# Side-chain replacements in a minibinder against 3-dehydroquinate dehydratase

The starting design was a 76-residue minibinder that rested its second and third helices against the enzyme 3-dehydroquinate dehydratase.

Target sequence: MSDKGLAIPKIIVTLSDVQNKDNVYVKEAEENSAFFDIIEYRADLKVMTIADYKDELLYIRSQFPNKKILFTYRMFDDRDRATIEAADYYEIIKFIISNDLCDIIDIDLMIYEQYMTDLLQLARQHQIEVLISHHEFQYTPRIKDMLAMYKKMITLDADYCKLAVMPYDGKDVLNLMDAVYETKQAYDTNVIGIAMGEIGKITRLACGVFGSSMTFGYVGEPVAPGQIHVRDLHHRLALY

Starting design: SKLRKLFLKFRAEDDDEDDADMDTGAAAILFEQWFNIQGYKFDKMDEDEVKKVYKKYIKFYRWLILGDDVPYNPDD

Binder residues L30, I37 and F60 gathered around the target's M110, while W63, L64 and I65 lay along the target helix bearing M149 and K152. The binder's Q33 made hydrogen bonds to the target, and its loop residues D21 and D23 met target R142. All structures and outcomes were computed rather than measured, with each effect judged by comparing predicted interfaces.

## L64→W

Replacing L64 in helix 3 with tryptophan greatly reduced predicted binding. The leucine had fitted against target L109 and K152. The larger ring reached more of the target, but the binder shifted and its I37 and Q38 lost contact with target M110. The bulk probably could not fit without displacing helix 2.

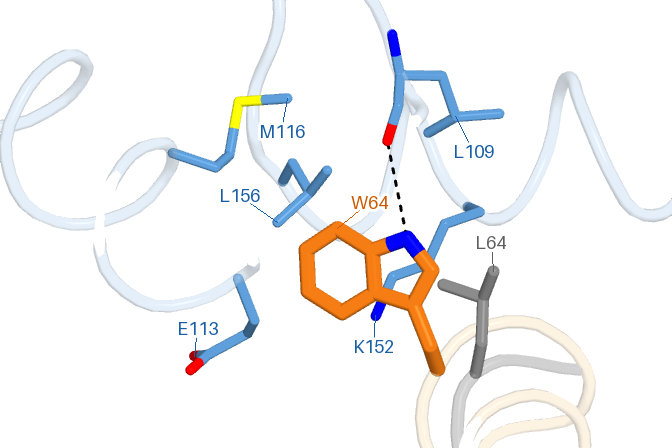
L64→W near target L109, E113, K152 and L156, with the old binder laid onto the new pose; the old side chain is gray, the new one orange and target residues blue. The close-ups each come from a single predicted structure, whose polar contacts are dashed; the text counts only contacts that most of the models share.

## I29→W

In helix 2, I29→W was expected to hurt. Tryptophan kept the isoleucine's contact with target Y139 and added Q138, but binder R4 lost its hydrogen bond to that glutamine, which may have outweighed the extra packing.

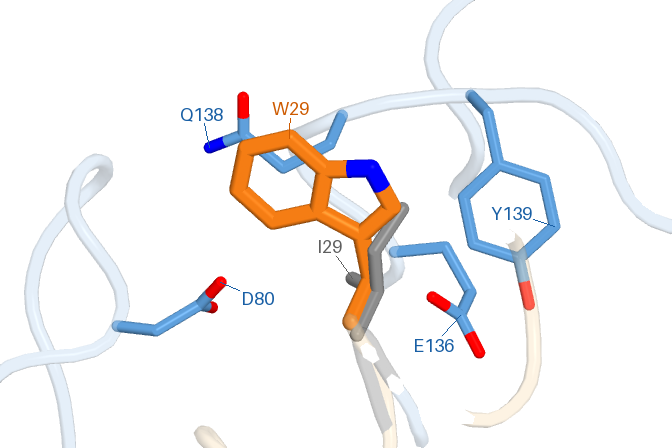
I29→W beside target D80, E136, Q138 and Y139.

## Q38→N

Shortening Q38 in helix 2 to asparagine left predicted binding unchanged. A hydrogen bond to the backbone of target M110 gave way to contact with target Y112, apparently an even trade. The starting design remained the current lead.

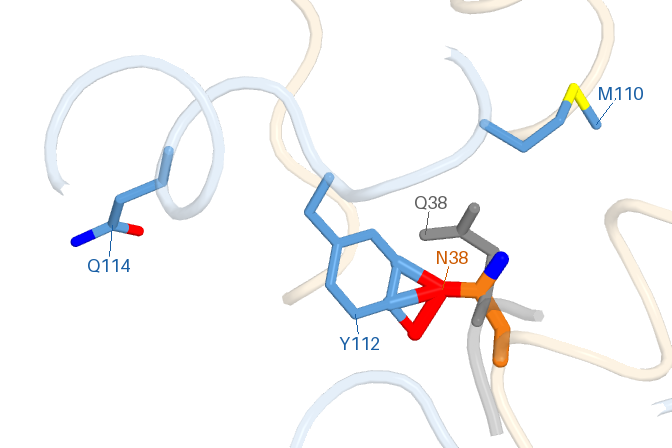
Q38→N with target M110, Y112 and Q114.

## D23→N

Computed binding fell sharply with the loop replacement D23→N. Aspartate had lain against target R142, whereas asparagine only grazed it. Attraction to the positive arginine seems to have mattered more than repulsion from the target's nearby D145.

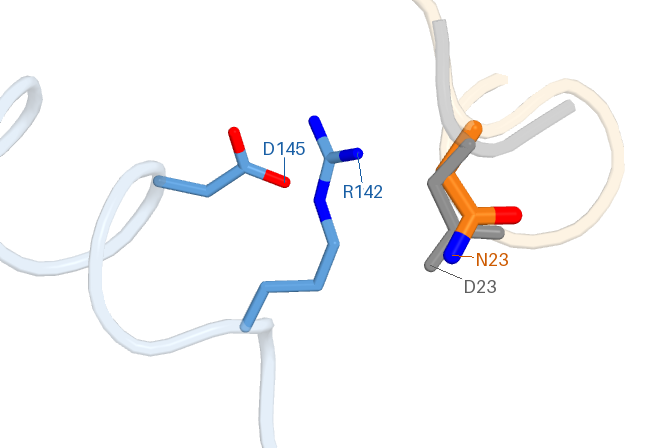
D23→N beside target R142 and D145.

## D23→V

Valine at the same position was also predicted to be very harmful. The mutant could not be placed reliably on the target, consistent with a need for the negative charge beside target R142.

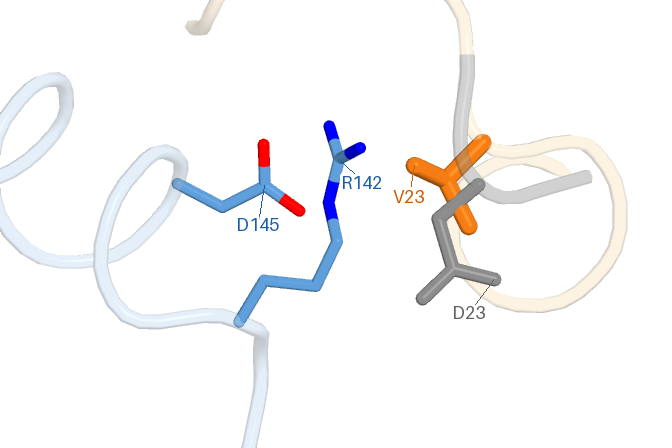
D23→V with target R142 and D145.

## W34→F

The helix 2 mutant W34→F was predicted to bind more tightly and became the current lead. Tryptophan had only brushed target M110, while phenylalanine settled against both M110 and E113. Binder N36 gained a hydrogen bond to the backbone of target D80, although binder Q38 lost its bond to M110. The smaller ring probably let the helix seat better.

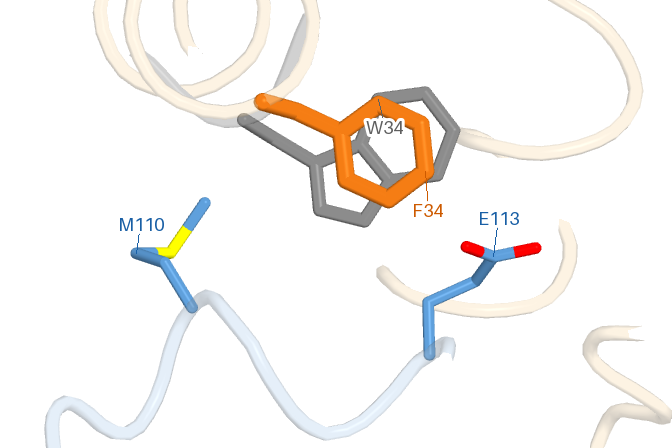
W34→F next to target M110 and E113.

## P71→S

P71→S was predicted to be harmless, but brought no gain and was not kept. Neither residue at this loop position made lasting contact with the target.

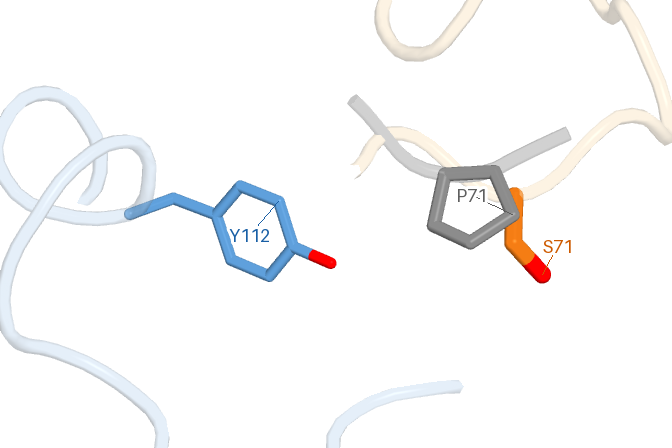
P71→S with target Y112.

## Q33→Y

Predicted binding dropped steeply when Q33 in helix 2 became tyrosine. Glutamine had rested against target F76 and D80 and hydrogen-bonded to D80 and the H135 backbone. The mutant had no dependable placement, suggesting that a rigid ring suited this partly polar site less than a slender amide.

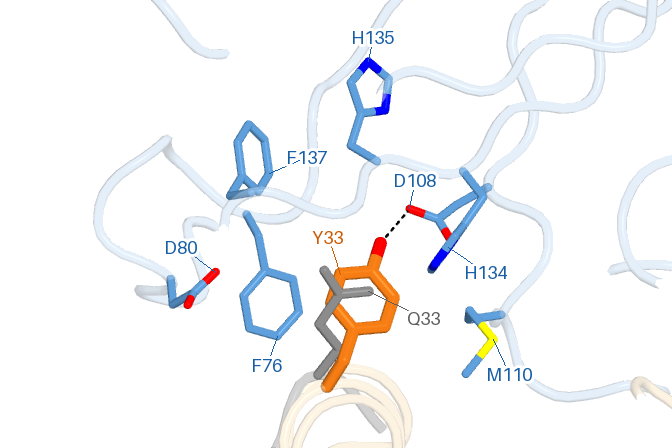
Q33→Y among target residues including F76, D80, M110 and H135.

## G39→L

G39→L, in the loop after helix 2, was expected to hurt badly. Glycine had only skimmed target E85, and the mutant's position was uncertain. So faint a contact does not explain the loss; the turn may need glycine's flexibility or small size.

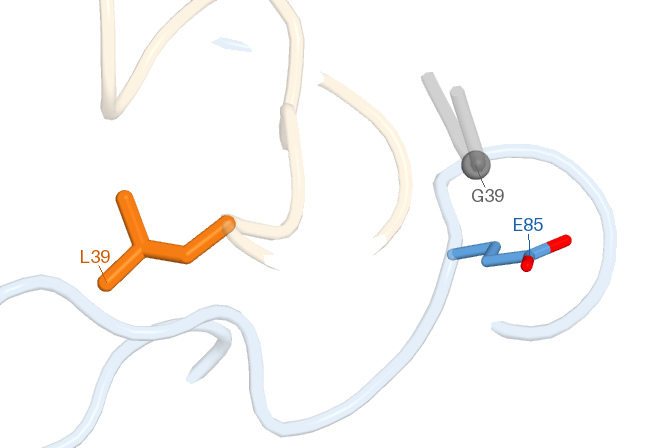
G39→L near target E85, with the mutant laid onto the earlier design's pose.

## F60→L, W63→I and Y72→N

Together, F60→L, W63→I and Y72→N greatly reduced predicted binding. In the current lead, helix 3 had set F60 against target M110 and W63 against target Y112, K152 and L156, while loop residue Y72 met target Y112 and E113. No convincing complex remained. Lost aromatic surface is a plausible cause, but no single replacement can be blamed.

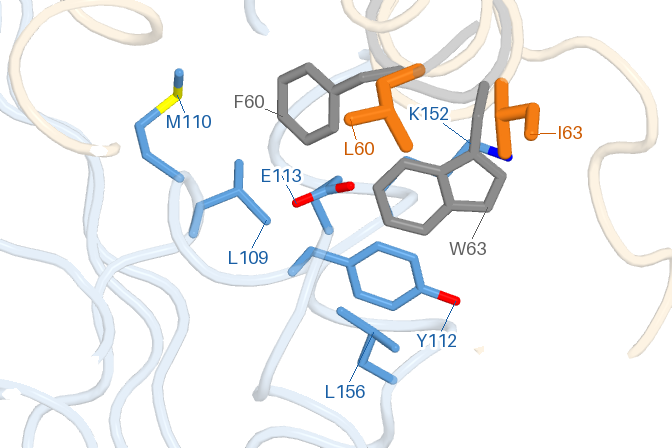
W63→I and F60→L near target M110, Y112, K152 and L156, with the mutant laid onto the earlier design's pose.

## D23→Y

The D23→Y mutant was predicted to bind far more weakly. Tyrosine gave up the aspartate's contact with target R142 and found no stable partner. The binder shifted, drawing its F34 and I37 off target M110. Like asparagine and valine, tyrosine lacks the charge that probably secured this loop.

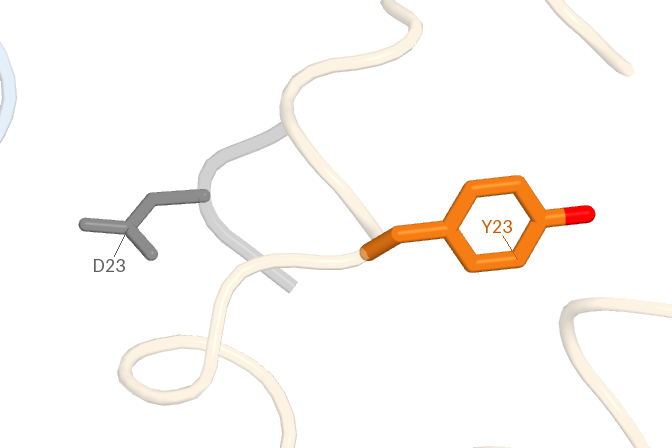
D23→Y with the old binder laid onto the new pose and no target residue close enough to draw.

## L30→V, Q38→M and F60→Y

Combining L30→V, Q38→M and F60→Y sent computed binding far down. Binder L30 and F60 had both touched target M110, while Q38 had scarcely reached target Q114. The mutant could not be positioned with confidence. A shorter chain and an added hydroxyl may have disturbed the nonpolar cluster, though the individual effects were not separated.

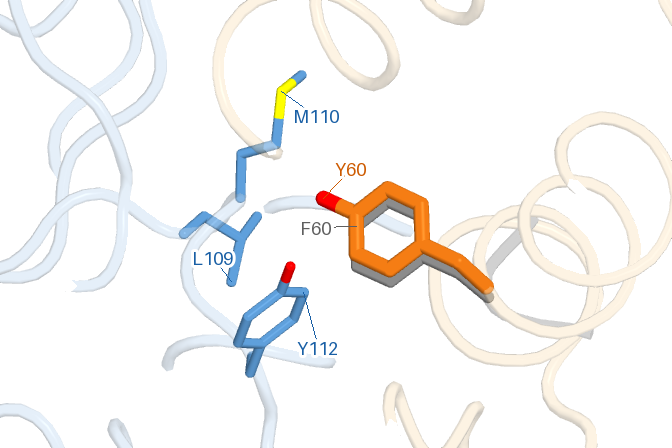
F60→Y beside target L109, M110 and Y112.

## Q33→M, K56→Q and I65→T

The set Q33→M, K56→Q and I65→T was predicted to be severely harmful. Methionine could not supply the side-chain hydrogen bonds of Q33, and threonine offered less nonpolar surface where I65 had met target D145 and M149. Binder K56 had made only glancing contact with target E113. With no trustworthy placement, the share of each replacement remained unknown.

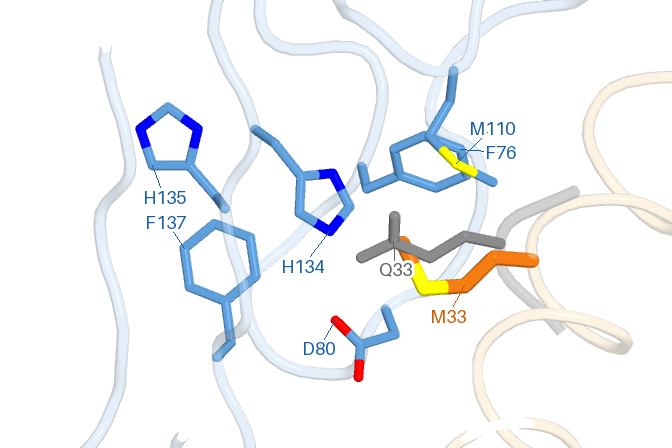
Q33→M among target residues including F76, D80, H134 and H135.

## A26→G

Predicted binding improved with A26→G in helix 2, which joined W34→F in the current lead. Alanine had pressed against target Y139, whereas glycine hardly reached it. The contacts do not explain the gain, although removing the methyl group may have eased crowding.

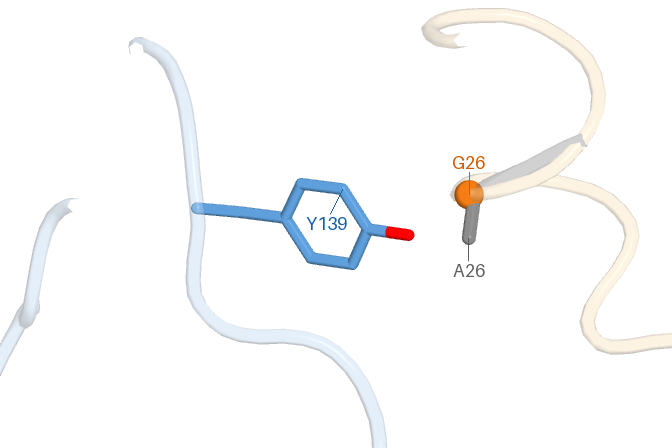
A26→G beside target Y139.

## L30→M

L30→M in helix 2 made no appreciable difference to computed binding and was set aside. Methionine lay against target M110 as leucine had, one nonpolar chain apparently standing in for another.

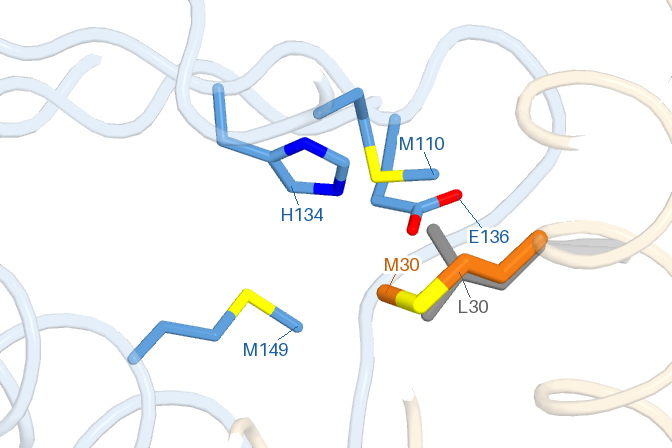
L30→M with target M110, H134, E136 and M149.

## W63→D

Computed binding went down with W63→D in helix 3. Tryptophan had lain along target K152, with a hydrogen bond from its backbone. Aspartate formed a salt bridge to that lysine instead, while binder I37 lost contacts with target A86 and M110. The charge pair seemingly could not make up for the broad ring.

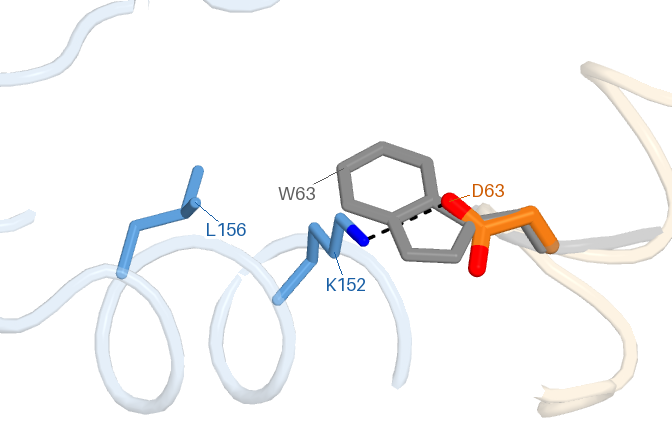
W63→D near target K152 and L156.

## D19→L, L30→M and N36→R

Made together, D19→L, L30→M and N36→R were expected to help, and all were kept. Loop position 19 had no lasting target contact before or after. M30 reached target H134 as well as M110, while R36 merely brushed target A82, giving up the asparagine's hydrogen bond to the target's D80 backbone.

Elsewhere, binder W63 gained contacts with target E113 and L156, binder E32 no longer sat near the like-charged target D80, and binder Q33 lost its bond to target H135. L30→M alone had been neutral, so the gain presumably involved the other replacements or the combination.

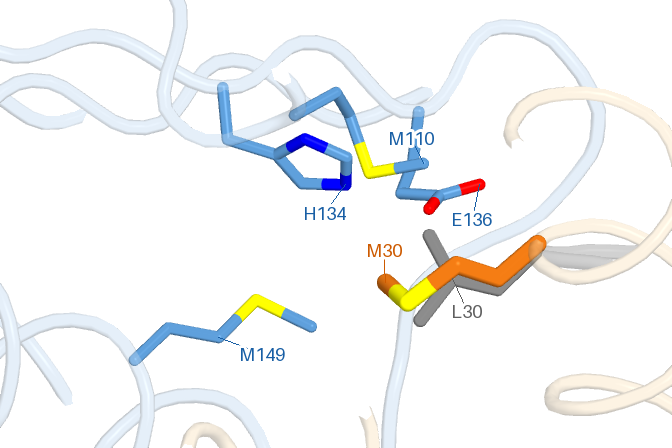
L30→M in the combined mutant, with target M110, H134, E136 and M149.

## The final design and what the target favors

The best design carried D19→L, A26→G, L30→M, W34→F and N36→R. Its interface was modelled with confidence, and it was predicted to bind far more tightly than the start.

Final design: SKLRKLFLKFRAEDDDEDLADMDTGGAAIMFEQFFRIQGYKFDKMDEDEVKKVYKKYIKFYRWLILGDDVPYNPDD

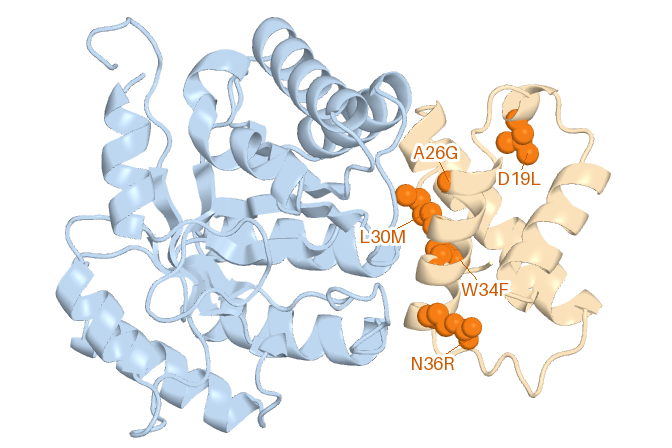
The final complex, with the target pale blue, the binder pale orange and side chains that differ from the start as orange spheres.

The predictions favor a nonpolar cluster around target M110, built from binder I37, F60 and leucine or methionine at 30, with phenylalanine preferred to tryptophan at nearby 34. Along the target's M149 and K152, they favor tryptophan at binder position 63, followed by aliphatic L64 and I65. Near target Y139, smaller residues fared better: glycine over alanine at 26, and isoleucine over tryptophan at 29.

The favored polar anchors are binder Q33, bonded to target D80, and binder D23 beside target R142, with binder D21 pairing with target R142 and K144. The predictions argue against removing the charge at binder position 23, placing large rings at 29, 33 or 64, putting leucine in place of G39, or trading the ring of W63 for a salt bridge.